The surface we are looking at is a stretch of beta sheet on pyridoxamine 5'-phosphate oxidase from Prauserella. It is mostly nonpolar, with a few serines and threonines among the greasy side chains, plus an arginine and a glutamate.

Here is the target: MSDADIRRIDELSTSAALRLLGTVSFGRVAFTLHALPAIRPATHVLDEGDVIIRSHSGSELNSAVGQIVAYEAGVISPEDHLGWSVSVTGKAELVSGSAAERCELLLRPWSGLRPGALIRIPPEFVSGYALRNGTP

And here is the starting design, a minibinder of 77 residues: RRRRRRRFDFRRLDPDEPFDVSAEDLREFIAEYRSASRSGDLPSDPRLRARFLVLFLRIASTFDDDSLIEILAEFAN

A model of the two together, with the target as the first chain:
Amino acid sequence: MSDADIRRIDELSTSAALRLLGTVSFGRVAFTLHALPAIRPATHVLDEGDVIIRSHSGSELNSAVGQIVAYEAGVISPEDHLGWSVSVTGKAELVSGSAAERCELLLRPWSGLRPGALIRIPPEFVSGYALRNGTP
Amino acid sequence: RRRRRRRFDFRRLDPDEPFDVSAEDLREFIAEYRSASRSGDLPSDPRLRARFLVLFLRIASTFDDDSLIEILAEFAN
């Protein structure tokens, strides 16, 4: 077995992780539902340093308001496993008022259906990693 | 009493290494999570709570959606 194609795992700083998170719009949120861990897909934007998410898979995500939740997004190639992954954890809050109006335009509902609530996740804990080809 | 299996060390998870979590390991995680959730013993420290949720996200990524849904349904009571 040769190590000629060495991969490098870089742990991302908070700012680098949030920047990468802002380059995509799709992820998954984990929270507690009926005492169990739950995962739901969501779309997101960054707004004034917070992660704003929305889900269109029913109203179950609304129960996450007030909880510590984790949101993850990334781009990892299935062929060579290069890319990055970012997780953001914080206490979920309902977005309302003028912030909701602004974020509504940025997170337009999927066509034809009523969108879920807008939920803010302040980035209390951020982690991430990048997998890249690199020199030793 | 607790099982003798070692807990996952989140920092030791490498996306390039096989992530060798069996369905039984997932059931154990969910059972522990549910027990702690019902008793109010989920870590109140946000850093520890975050580790559990991020670990769950990574474990879940190794199962197809149907398998994950079936296993979670076992705990719906």

Its second helix made most of the contacts with the sheet, helped by the other two helices and a loop. Each variant was made from the best design so far and compared with it. All the structures and binding outcomes here came from computation, not experiment.

## Variant 1: F56Y

Per the model, F56Y probably lowered affinity a great deal. Binder F56, on the second helix, lay against target P37, A38 and I39. Tyrosine kept those contacts and added a hydrogen bond to the P37 backbone, while binder L57 lost touch with target E72. Perhaps accommodating the hydroxyl cost more than the bond returned.

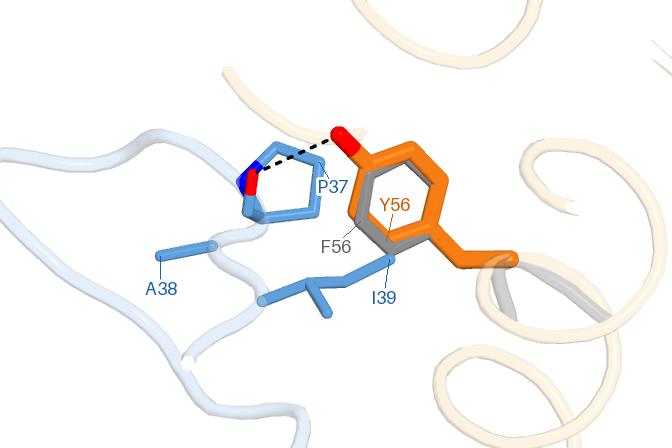
F56Y beside target P37, A38 and I39, with the old side chain gray, the new one orange and target residues blue. Throughout, dashed lines are the polar contacts of just the one model drawn; a bond that most other predictions lack is treated as absent in the text.

## Variant 2: R34G

With R34G in place, the binder was predicted to bind worse. In the first helix, R34 had leaned on target L36, whereas glycine only grazed A35 and L36. Glycine may also have loosened the helix.

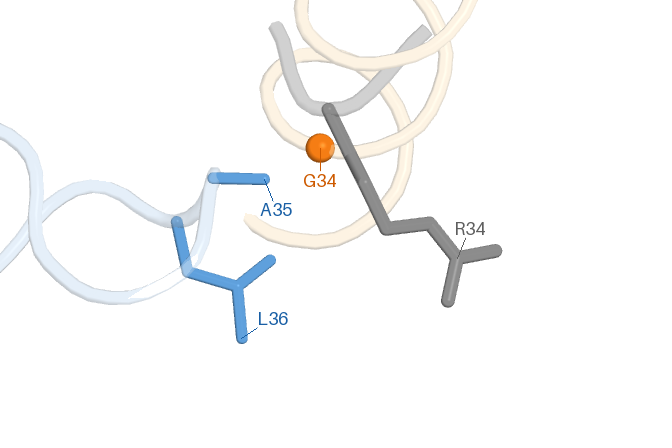
R34G beside target A35 and L36.

## Variant 3: I30A

The computed outcome of I30A was a far less stable complex. Binder I30, also in the first helix, had rested on target P37. With alanine, the binder could not be placed reliably, possibly because a lone methyl fell short of the proline ring.

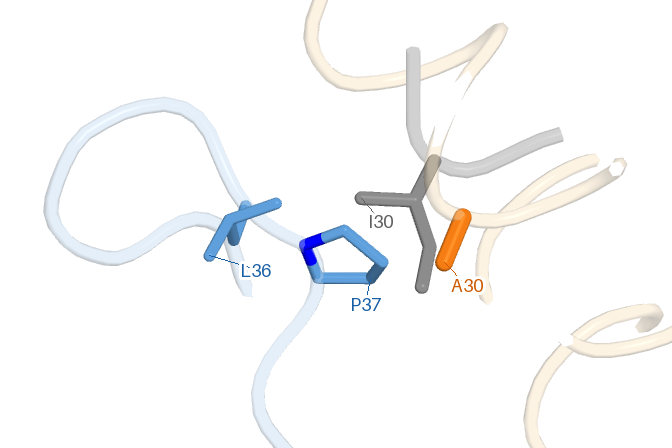
I30A near target L36 and P37.

## Variant 4: I30T

I30T made the modelled binding far worse, again without a dependable bound structure. Threonine branches like isoleucine but is shorter and polar, so branching alone apparently could not preserve the fit against target P37.

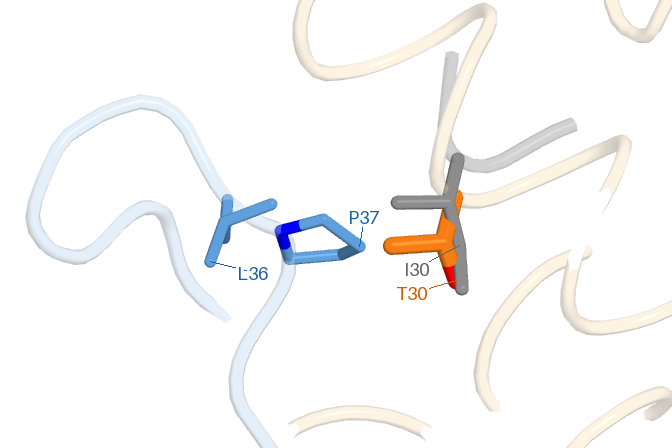
I30T near target L36 and P37.

## Variant 5: L53F

By the model's estimate, L53F sharply lowered affinity. This second-helix leucine had nestled against target A30, V69 and A70. Phenylalanine left the binder's placement uncertain, and its rigid ring may have been too bulky here.

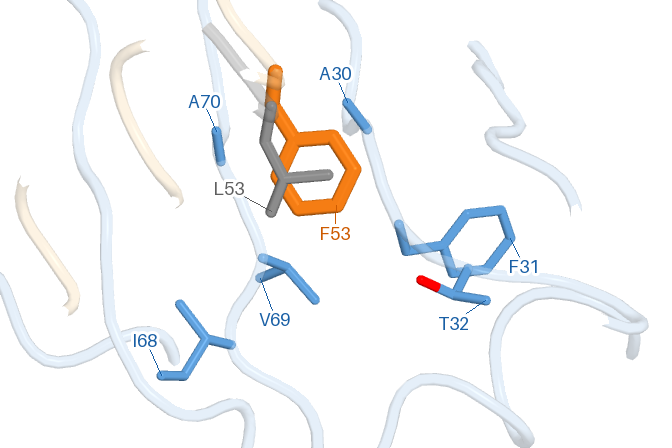
L53F among target A30, F31, T32, I68, V69 and A70.

## Variant 6: F56I

Carrying F56I, the binder was expected to bind far worse. No convincing complex emerged, which suggests that an aliphatic side chain could not replace the flat ring across target P37, A38 and I39.

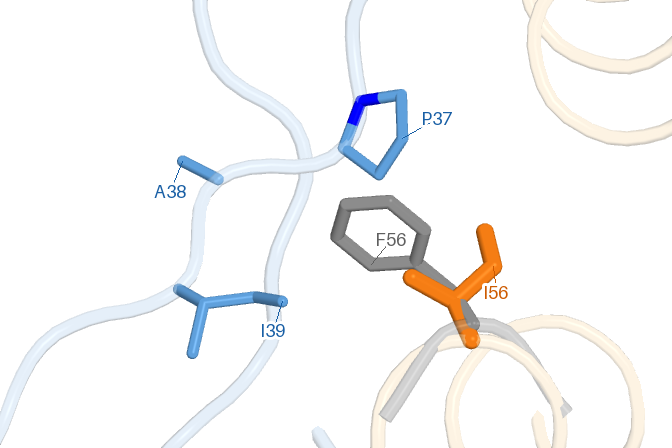
F56I facing target P37, A38 and I39.

## Variant 7: R49D

The predicted result of R49D was a severely destabilized complex. Binder R49, on the second helix, had lain against target I68, and aspartate gave no trustworthy arrangement. Arginine offers a long hydrocarbon stem, whereas aspartate would presumably hold a charge close to that nonpolar neighbor.

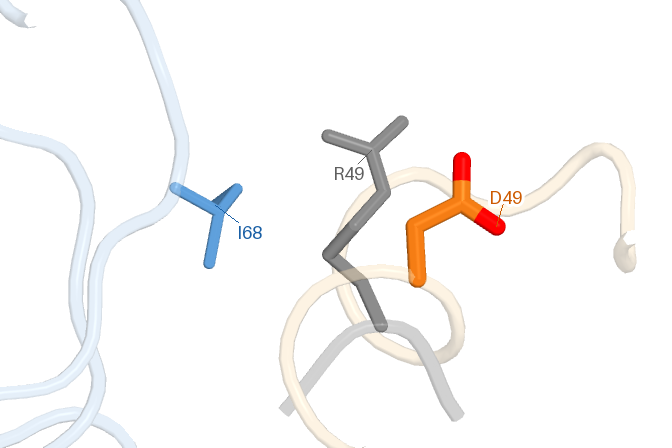
R49D next to target I68.

## Variant 8: P15E

P15E made the binder bind worse in the prediction. This loop proline had touched target L131, but glutamate found no lasting partner. Losing either the nonpolar contact or proline's stiffness could account for that.

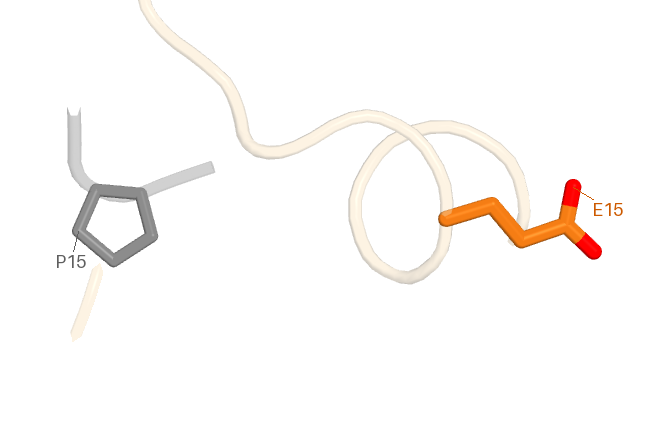
P15E, with the old binder laid onto the new pose and no target residue near enough to draw.

## Variant 9: F56V

According to the model, F56V probably cut affinity steeply. The bound position was unresolved. Valine is smaller even than isoleucine, and likely covered too little of target P37, A38 and I39.

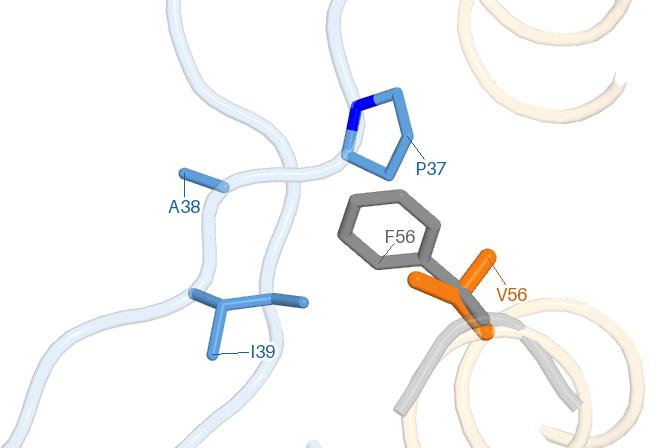
F56V facing target P37, A38 and I39.

## Variant 10: S37G

With S37G, predicted binding was much poorer. Binder S37, in the first helix, had sat against target A35, and glycine yielded no reliable complex. So small a contact hardly explains the loss, though a floppier helix might.

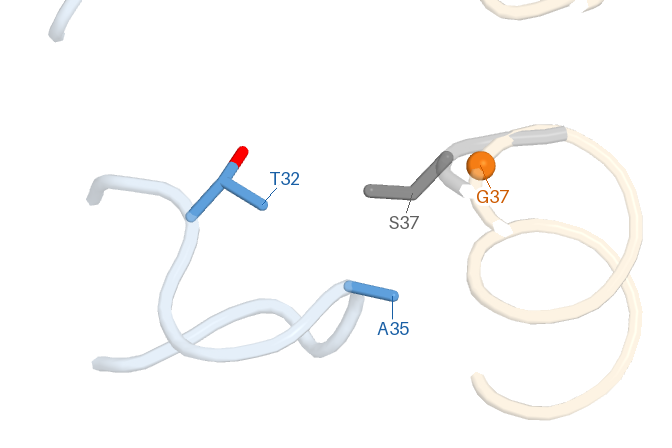
S37G near target T32 and A35.

## Variant 11: F56D

The modelled effect of F56D was to destabilize the complex greatly, leaving no credible binding geometry. Aspartate removed the ring and would probably have buried a charge against target P37, A38 and I39.

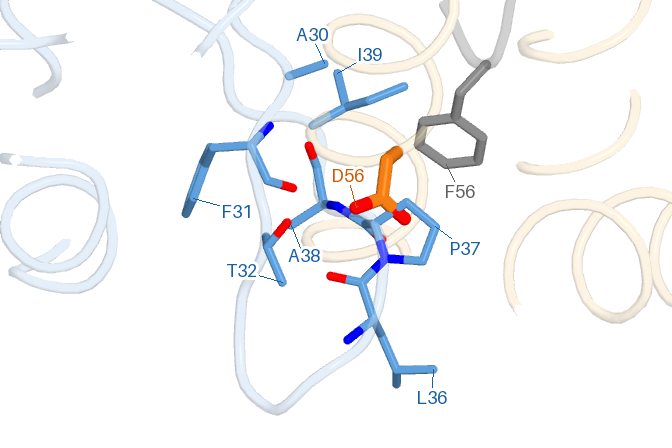
F56D laid onto the earlier design's pose, among target residues including P37, A38 and I39.

## Variant 12: R38Y

R38Y made little difference to predicted binding. This first-helix arginine had only brushed target A35. Tyrosine settled against it, and binder S37 gained a hydrogen bond to the A35 backbone. The extra contacts brought no evident benefit, so the starting design remained the best so far.

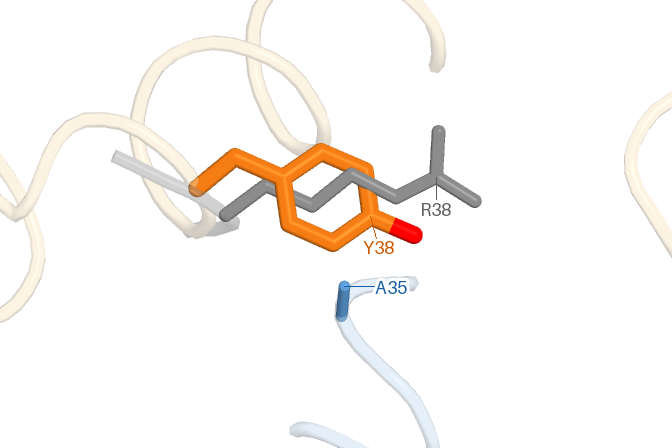
R38Y next to target A35.

## Variant 13: Y33F

Per the model, Y33F probably boosted affinity. Binder Y33, in the first helix, had contacted target T32, L36 and P37, with a hydrogen bond to T32. Phenylalanine gave up that bond, kept the packing and also reached target A35, whose backbone gained a hydrogen bond from binder S37. That same bond had accompanied R38Y without a gain, so the likelier explanation is that a plain ring suited this largely nonpolar patch. Y33F was carried forward.

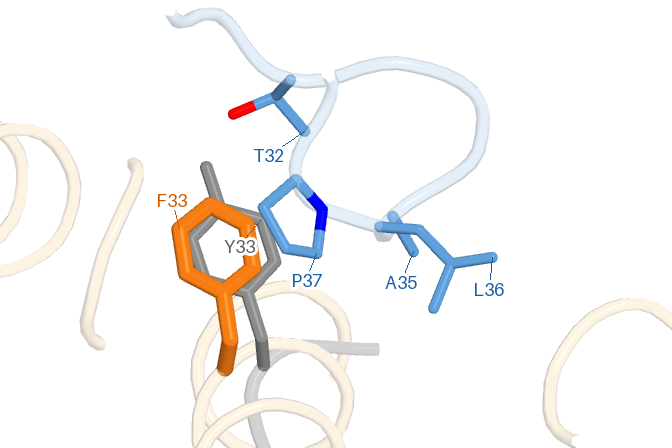
Y33F among target T32, A35, L36 and P37.

## Variant 14: L53I

With L53I added, the binder was expected to bind far worse. In the best design so far, L53 met target A30, F31, I68 and V69. Isoleucine produced no well-defined complex. The two side chains are the same size, so the position of the branch seems to have mattered.

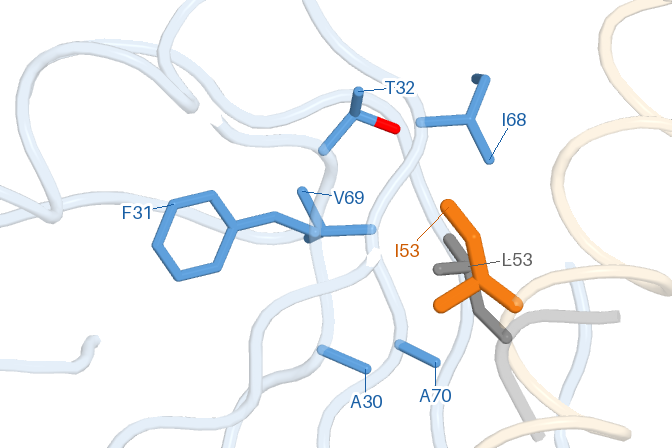
L53I among target A30, F31, T32, I68, V69 and A70.

## Variant 15: R49H

The computed outcome of R49H was a more stable complex. Histidine kept arginine's contact with target I68 and added a hydrogen bond to target T32, although binder S37 lost its bond to the target A35 backbone. The compact ring plausibly did two jobs, covering the isoleucine and giving the threonine a polar partner again. R49H was carried forward alongside Y33F.

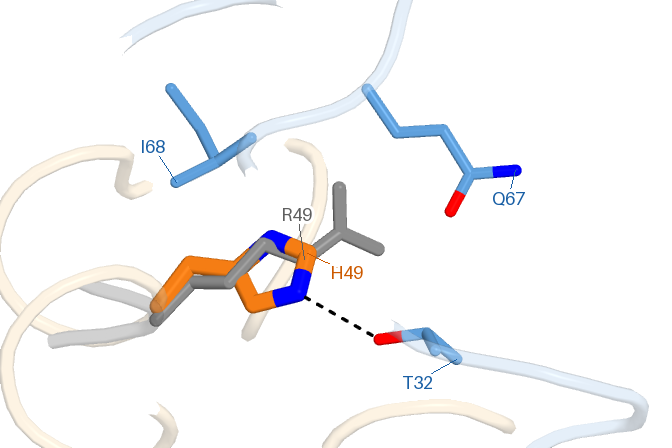
R49H beside target T32, Q67 and I68.

## Variant 16: S61R

S61R left the binder's predicted grip about the same. On the second helix, S61 had scarcely reached target R28, while arginine formed a salt bridge with target E72. The cost of ordering and desolvating a long side chain may have offset the attraction. The swap was not kept.

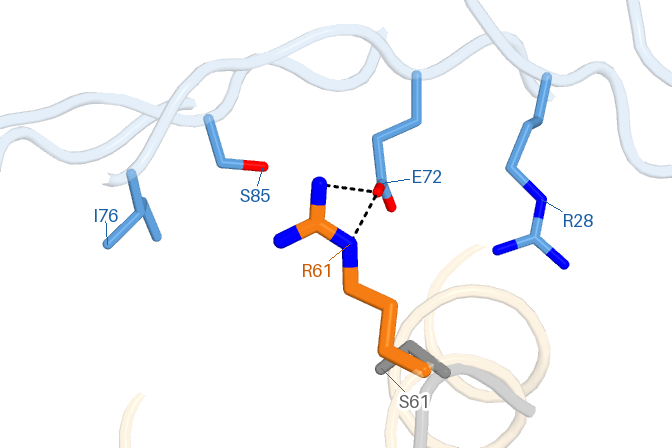
S61R near target R28, E72, I76 and S85.

## Variant 17: L53F

In the model, L53F, now on top of Y33F/R49H, lowered affinity substantially. The ring kept leucine's contacts with target A30, F31 and V69 but traded I68 for A70. Binder P46 switched from target I68 to F125, binder H49 lost its hydrogen bond to target T32, and binder V54 lost contact with target S87. The larger side chain seems to have disturbed the seating of the second helix, and leucine stayed.

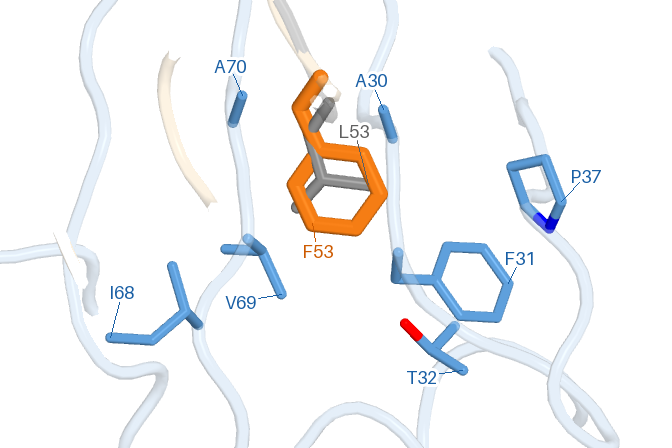
L53F among target A30, F31, T32, P37, I68, V69 and A70.

The best design overall was therefore Y33F/R49H, predicted to bind far better than the start, with a confidently modelled interface.

Here is its sequence: RRRRRRRFDFRRLDPDEPFDVSAEDLREFIAEFRSASRSGDLPSDPRLHARFLVLFLRIASTFDDDSLIEILAEFAN

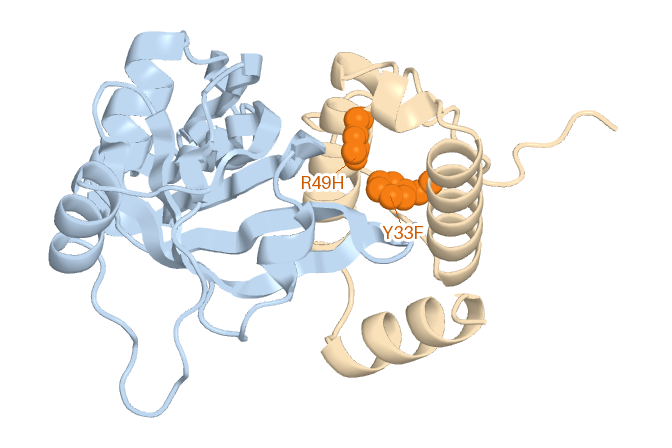
The whole final complex, with the target pale blue, the binder pale orange and the Y33F/R49H side chains as orange spheres.

So what does this target want? The predictions favored a closely fitted, mostly nonpolar helix on its sheet. Binder L53 covered target A30, F31, I68 and V69, and binder F56 covered target P37, A38 and I39. Neither tolerated any replacement tried. Binder A50, V54 and L57 extended that face, and binder R58 made a salt bridge with target E72, though these positions went untested.

Around that core, the predictions favored a plain aromatic ring at binder position 33, and at 49 a histidine that could both pack and hydrogen bond. They also favored keeping the binder's isoleucine at 30 and proline at 15. They argued against glycine at 34 or 37, acidic side chains at 15, 49 or 56, smaller ones at 30, and reshaping 53 or 56. An extra hydrogen bond or salt bridge alone was no guarantee of better predicted binding: both swaps that helped preserved the packing their positions already had.